# Editing a minibinder against the TonB C-terminal region

The target was the C-terminal region of TonB from Flavobacterium.

Target sequence: MKKVLILILISLTQTIFSQKITRITDIHKDKNGKVILQDENAIYIPIDIEIKPEFLGGRVKFNHFLDDNYKKSNKRPTHQGKLFATFIIEKDGSLSDIKVLRGIGFGSEEELIRVLKLSPRWKAGKQNNKEIRTLYSLVFPIQI

Starting minibinder: PSAEEKEAEFQLAARTLKSLVLDDGPGVDEVRKVLEESGSIKDLTPEQKQEMEELFEYYKKLQQ

Backbone model:
Amino acid sequence: MKKVLILILISLTQTIFSQKITRITDIHKDKNGKVILQDENAIYIPIDIEIKPEFLGGRVKFNHFLDDNYKKSNKRPTHQGKLFATFIIEKDGSLSDIKVLRGIGFGSEEELIRVLKLSPRWKAGKQNNKEIRTLYSLVFPIQI
Amino acid sequence: PSAEEKEAEFQLAARTLKSLVLDDGPGVDEVRKVLEESGSIKDLTPEQKQEMEELFEYYKKLQQ
Repeated sequence: MKKVLILILISLTQTIFSQKITRITDIHKDKNGKVILQDENAIYIPIDIEIKPEFLGGRVKFNHFLDDNYKKSNKRPTHQGKLFATFIIEKDGSLSDIKVLRGIGFGSEEELIRVLKLSPRWKAGKQNNKEIRTLYSLVFPIQI
Repeated sequence: PSAEEKEAEFQLAARTLKSLVLDDGPGVDEVRKVLEESGSIKDLTPEQKQEMEELFEYYKKLQQ
């Protein structure tokens, strides 16, 4: 009883805050609260859409794909860090516009880009039964 | 940069912040630093800078 009520309250609070932010992020909704698809080039984020983009087998398989293909530097490791990157998942599931926002040097940025370019096609995100372009944001922890 | 370019920069930064924070991700202060260091919010108008600060504050409270 108490645990179910707490989960309901958390969900309602997150919904209210998300609605306040929608205006700032330029998401358009009809009178029923359903997202209106903009033009063909519009880019959405997964939290705002009905069907999120997905690597085949989900996040676990995506993490395995990254770990299996990412070649660590042979240079002496001096610290661990996080790579921050974004990329677009296109309507056909291909990846484009791969950007590393923060790297940790020693070739780590270039290696992450190389690995992401090896990605098989994803399942594209969908809204109103149509494939759409989505922005995927990646935090990739590594040790150099 | 044109007004259209500044708006695109702002929207990309706002979407990146929302995506990273709400997908069980890093704290807002870390994301702010990433956006600042990457140059993703360098050319905003004063009004857009204020809106970014409101977003940082909003998501920081949401994570508490």

Every structure and effect on binding described here was predicted by computation, and none was measured.

## Helix 1 and the target's Ile45

The first variant changed binder Ala14 to Asn and Lys18 to Ile, and in silico it looked like a large downgrade. In the starting design, Ala14 grazed the target's Thr25, while Lys18 lay against target Ile45 and formed a salt bridge with Asp48. The variant could not be placed reliably on the target. Isoleucine cannot replace lysine's charge, and asparagine suits a helix less well than alanine, so either edit could have been responsible. The starting sequence remained the working design.

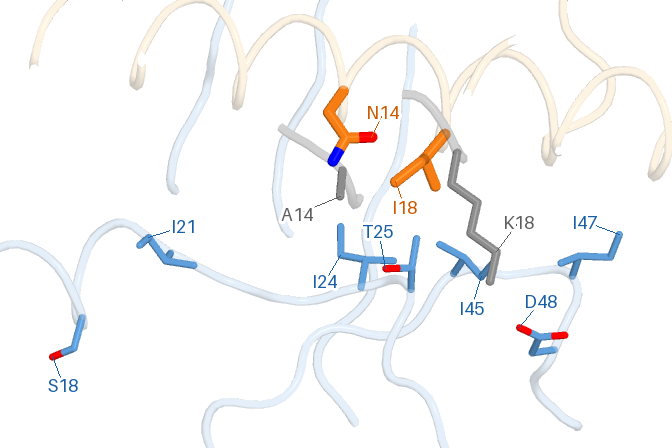
Binder Ala14 to Asn and Lys18 to Ile near target Thr25, Ile45 and Asp48, with old side chains gray, new ones orange and target residues blue. These views use one predicted model apiece and draw its polar contacts as dashes; the discussion ignores those that don't recur across predictions.

In terms of predicted binding, Arg15 to Asp with Glu51 to Lys was a step backward from the working design. Binder Arg15 had hydrogen-bonded to the backbone of target Thr25 and rested on Ile45. The shorter Asp15 kept only the Ile45 contact, probably lacking both the reach and the donor group for that bond. Lys51 gave up a marginal contact with target Arg23, and binder Phe10 came away from target Ile24. Neither edit was kept.

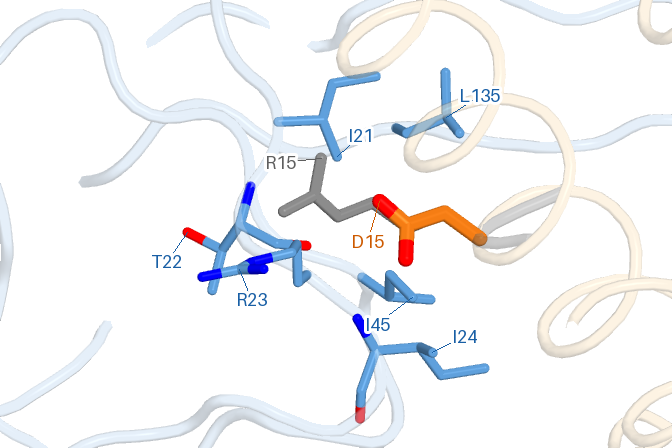
Binder Arg15 to Asp near target Ile24, Ile45 and Leu135, with the old binder overlaid on the new pose.

## Helix 3 and the target's N-terminal stretch

Following Glu51 to Tyr and Tyr58 to Leu, the binder was expected to bind less tightly. Its Tyr58 ring had covered target Phe17 and Ile21, whereas Leu58 made no lasting contact. Position 51 merely went from brushing target Arg23 to brushing Thr25. The binder also shifted, separating its Asp23 from target Arg59 and its Leu55 from target Ile24. Losing the ring at 58 was a plausible cause, though it was not tested alone. Both edits were dropped.

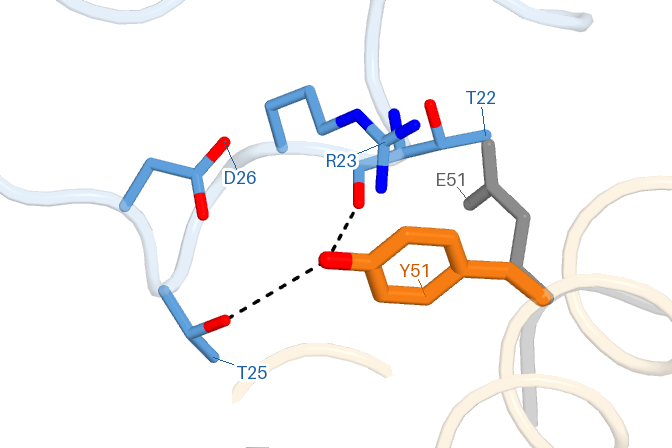
Binder Glu51 to Tyr near target Arg23 and Thr25, with the old binder overlaid on the new pose.

The thing to know about Leu12 to Trp with Leu55 to Tyr is that it left the modelled interaction about as strong as before. Binder Leu12 had sat on target Leu135, and the larger tryptophan reached target Thr86, Lys99 and Leu101 instead. Meanwhile, position 55 traded its packing against target Ile21 and Ile24 for a faint touch on Thr25. A gain at one site may have offset a loss at the other. The working design stayed as it was.

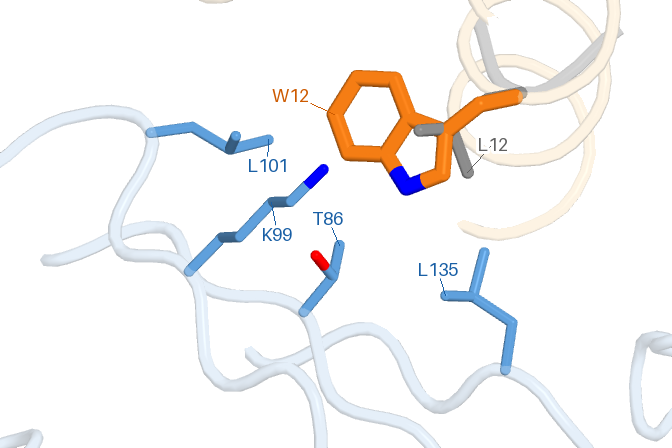
Binder Leu12 to Trp among target Thr86, Lys99, Leu101 and Leu135.

Checked computationally, Glu37 to Tyr with Tyr58 to Met looked like a severe downgrade and was discarded. The edits removed the helix 2 carboxylate that paired with target Arg102 and the helix 3 ring that lay on target Phe17 and Ile21. No trustworthy bound arrangement emerged, perhaps because separate parts of the interface had been disturbed at once.

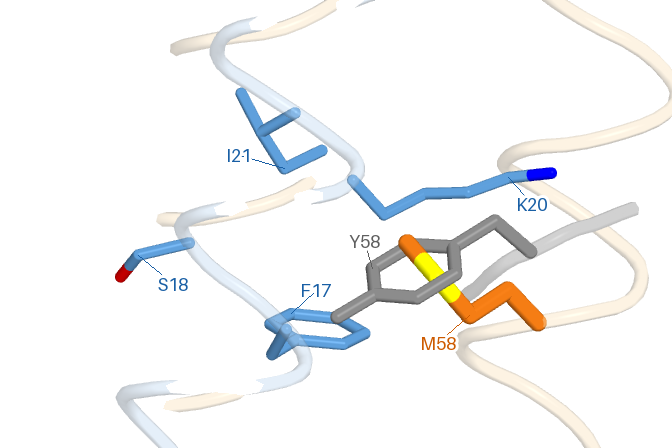
Binder Tyr58 to Met beside target Phe17 and Ile21.

Pairing Tyr58 to Met with Leu62 to Arg was a step backward in predicted binding, and the pair was not kept. Met58 did not maintain the tyrosine's contacts with target Phe17 and Ile21, and binder Leu55 lost target Ile24. Binder position 62 had no stable partner before or after. Like leucine, methionine seemed a poor substitute for a broad aromatic face. The milder loss here also suggested that Glu37 to Tyr had added to the previous variant's trouble.

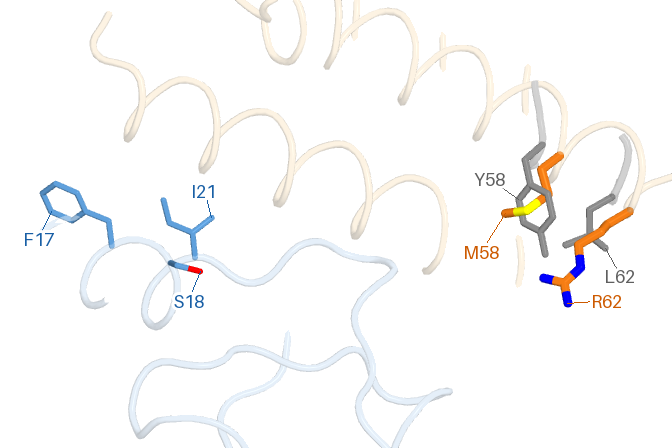
Binder Tyr58 to Met and Leu62 to Arg, with target Phe17, Ser18 and Ile21.

## Helix 1 and the target's Ile43 to Ile47

After Arg15 to Met and Asp23 to Glu, the binder was predicted to hold the target more tightly. Met15 gave up arginine's hydrogen bond to target Thr25 but nestled against target Ile43, Tyr44, Ile45 and Leu135, a largely nonpolar patch suited to a flexible hydrophobic chain. In the binder's loop, position 23 exchanged its salt bridge with target Arg59 for packing against target Ile47 and a hydrogen bond to that residue's backbone. Binder Leu55 lost target Ile24. Either edit could have supplied the gain, and both entered the working design.

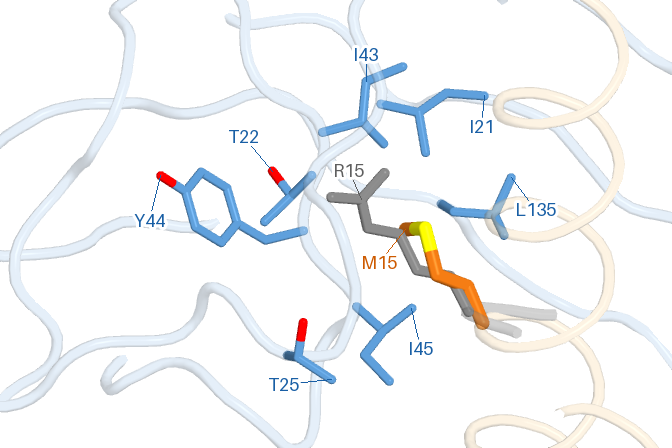
Binder Arg15 to Met with target Thr25, Ile43, Tyr44, Ile45 and Leu135.

Met15 to Tyr together with Tyr59 to Leu greatly weakened the computed interaction. The variant had no dependable pose from which to read contacts. A rigid ring may not have fitted where methionine lay among target Ile43, Tyr44, Ile45 and Leu135. Binder Tyr59 had no regular target contact, but it could have supported the binder's own fold. The working design retained Met15 and Tyr59.

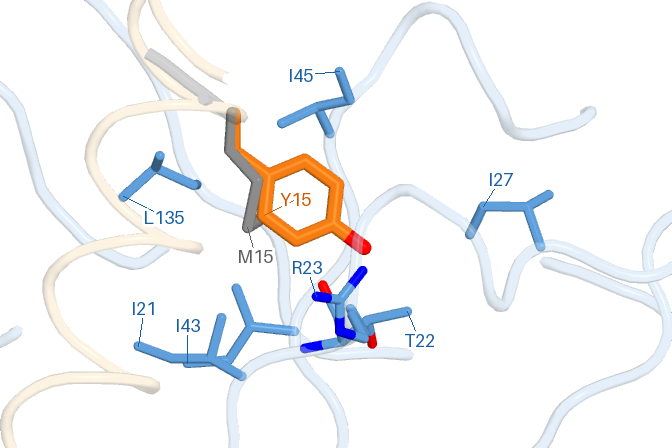
Binder Met15 to Tyr near target Ile43, Ile45 and Leu135, with the variant overlaid on the earlier pose.

In silico, Leu22 to Tyr looked like a wash. Both side chains leaned on target Ile47, suggesting that this spot accepted either an aliphatic or an aromatic surface. Neighbouring binder Glu23 lost its hydrogen bond and packing with the same isoleucine, at no evident net cost. Leu22 stayed.

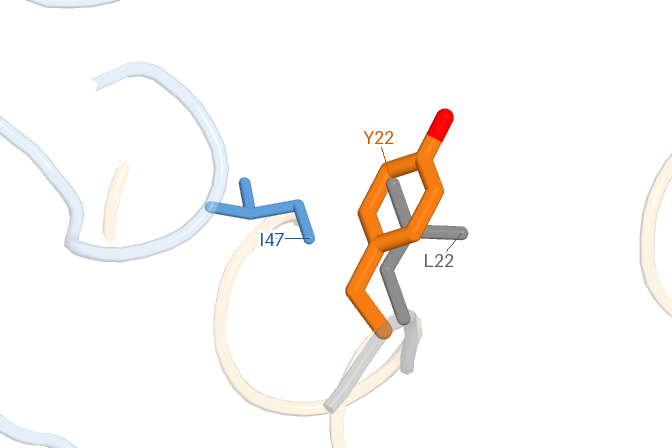
Binder Leu22 to Tyr beside target Ile47.

## Helices 1 and 2 and the target's strands

For predicted binding, Glu7 to Asp with Ser38 to Val was a long step backward from the working design. Binder Glu7 had formed a salt bridge with target Arg23, and Ser38 had sat against target Leu101. The variant found no convincing placement. Aspartate keeps the charge but shortens its reach, while valine adds branching close to the helix backbone, so even these modest edits could have spoiled the fit. Neither was carried forward.

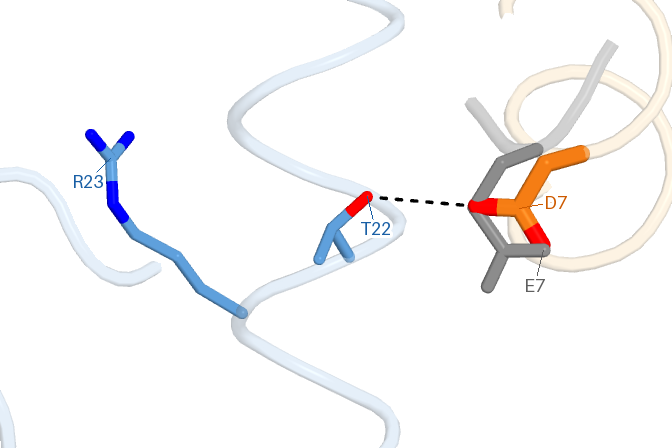
Binder Glu7 to Asp beside target Thr22 and Arg23.

With Leu12 to Phe and Ser38 to Trp, the binder was expected to bind far less tightly, and the variant was set aside. The original residues had touched target Leu135 and Leu101, respectively, but the new complex was too uncertain to interpret. Position 12 had earlier accommodated tryptophan, whereas both variants that enlarged Ser38 fared very badly. That hinted at limited room beside target Leu101, although neither variant isolated the edit at 38.

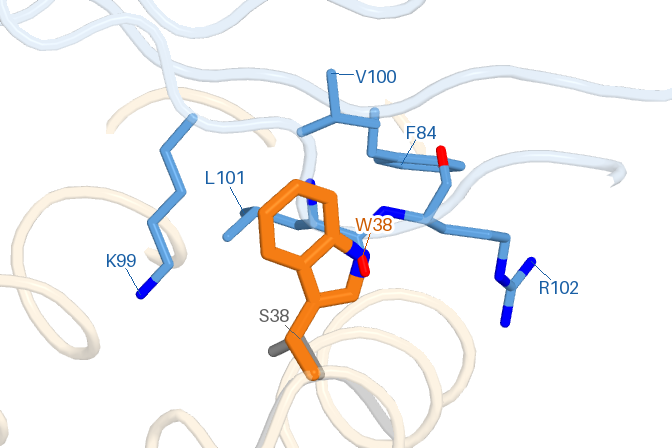
Binder Ser38 to Trp near target Phe84, Leu101 and Arg102, with the variant overlaid on the earlier pose.

The main point about Ala8 to Trp with Ser40 to Trp is that it left predicted binding essentially unchanged. Binder Trp8 reached target Ile43, where alanine had made no consistent contact, and Trp40 turned a light touch on target Lys99 and Leu101 into fuller packing. However, the hydrogen bond from binder Ser19 to target Ser137 disappeared, possibly cancelling the benefit. Neither tryptophan was adopted.

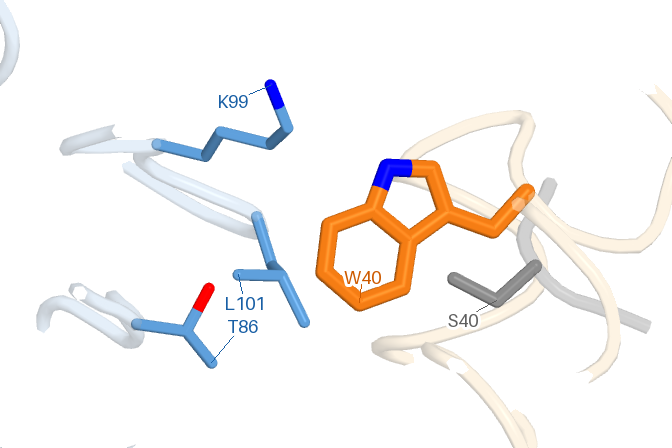
Binder Ser40 to Trp with target Thr86, Lys99 and Leu101.

Checked on its own in silico, Glu30 to Asn looked like a major downgrade. Binder Glu30 had formed salt bridges with target Lys82 and Arg102 while lying against Phe84. With the shorter, neutral asparagine, no credible pose remained. This single edit tied the loss directly to position 30, where charge and reach probably both mattered. Glu30 was retained.

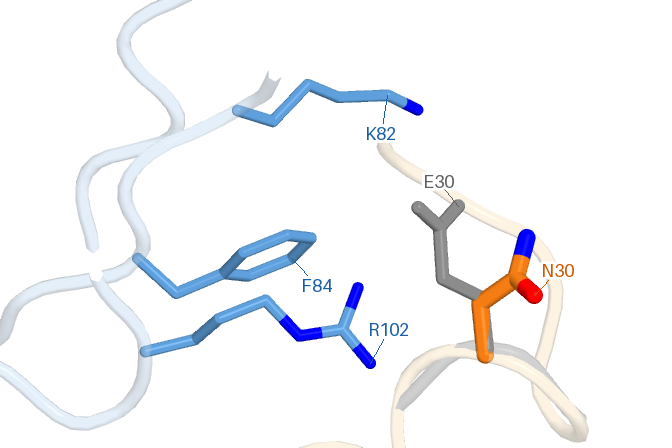
Binder Glu30 to Asn with target Lys82, Phe84 and Arg102, the variant overlaid on the earlier pose.

In terms of computed binding, Lys33 to Glu was an improvement over the working design. Binder Lys33 had no steady partner on the target, but Glu33 formed a salt bridge with target Arg102, joining binder Glu30 and Glu37. Residues spaced three or four apart share a face of a helix, so the edit extended an acidic stripe facing the arginine. It may also have relieved repulsion between like charges. Glu33 joined the working design.

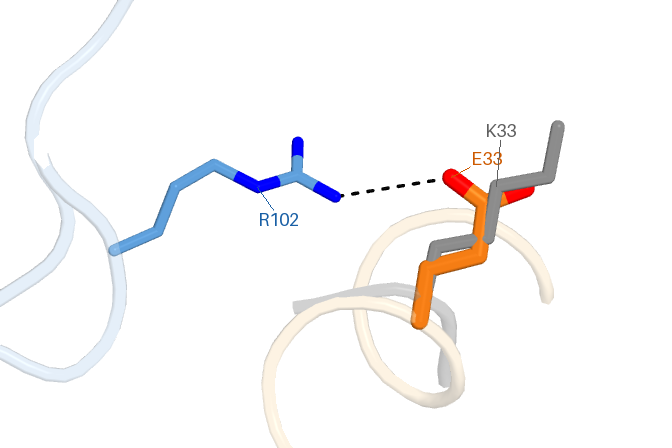
Binder Lys33 to Glu beside target Arg102.

Following Glu5 to Phe and Glu37 to Met, the binder was predicted to bind less tightly. Binder position 5 engaged the target with neither side chain, while Met37 lost the salt bridge to target Arg102 and gained nothing in its place. As with the earlier tyrosine at 37, the result suggested that the acid was useful, here even with Glu33 nearby, though an indirect effect of Phe5 remained possible. Both edits were dropped.

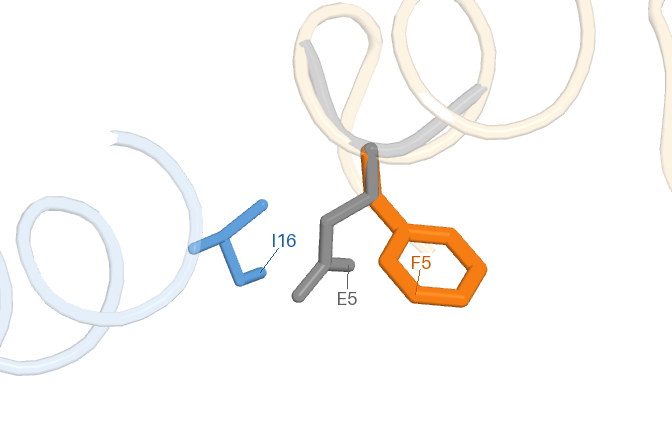
Binder Glu5 to Phe with target Ile16, the old binder overlaid on the new pose.

## Helices 1 and 3 around the target's Ile21 and Ile24

The thing to know about Gln11 to Arg with Glu51 to Trp is that it strengthened the modelled interaction. In the working design, Glu51 had no persistent target contact. Trp51 lay against target Ile21, Arg23 and Ile24 and hydrogen-bonded to the backbone of Ile21. Arg11 only skimmed target Ile24, against which Gln11 had packed. The binder shifted, bringing its Phe10 onto target Ile24 and its Leu55 and Tyr58 onto target Ile21.

Tryptophan combines a broad ring system with an NH donor, which may explain why it settled where lysine and tyrosine had not. Those variants carried other edits, however, and the contribution of Arg11 could not be separated here. Both edits were kept.

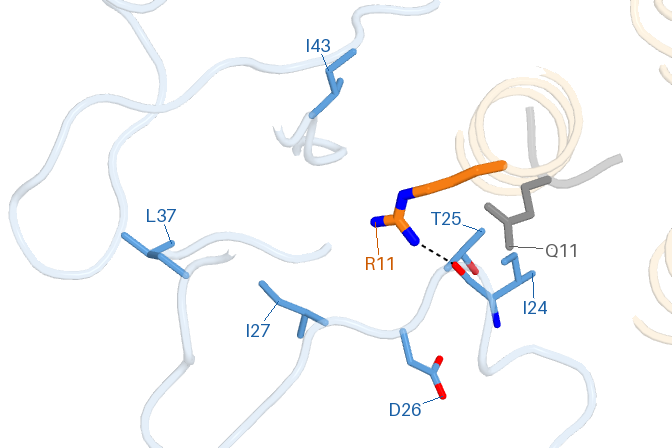
Binder Gln11 to Arg near target Ile24, Thr25, Asp26 and Ile43.

## The whole interface

The best design overall carried Gln11 to Arg, Arg15 to Met, Asp23 to Glu, Lys33 to Glu and Glu51 to Trp, and its predicted binding was far better than that of the starting design.

Final sequence: PSAEEKEAEFRLAAMTLKSLVLEDGPGVDEVREVLEESGSIKDLTPEQKQWMEELFEYYKKLQQ

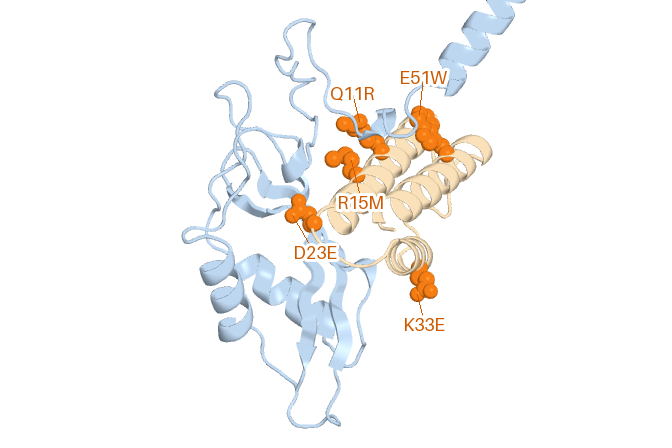
The final complex, with the target pale blue, the binder pale orange and side chains that differ from the start shown as orange spheres.

Against the target's strands, the predictions favored an acidic face on helix 2: binder Glu30 pairing with target Lys82 and Arg102, and binder Glu33 and Glu37 also meeting that arginine. Positions 30 and 33 had the clearest support, since each was edited alone. Beside them, binder Pro26 and Val34 covered target Phe84, and a small Ser38 fitted against target Leu101.

On helix 1, they favored a flexible hydrophobic residue such as Met15 for the target's Ile43, Tyr44, Ile45 and Leu135, with binder Lys18 pairing with target Asp48. Binder positions 12 and 22 offered nonpolar contact and seemed more tolerant. Around target Ile21 and Ile24, the preferred surface was aromatic and nonpolar, supplied by binder Phe10, Trp51, Leu55 and Tyr58.

The predictions argued against removing the binder's acid at 30. On the less certain evidence of paired edits, they also disfavored losing the charge at 18 or 37, placing aspartate or tyrosine at 15, enlarging Ser38, or replacing the ring at 58 with a nonaromatic chain.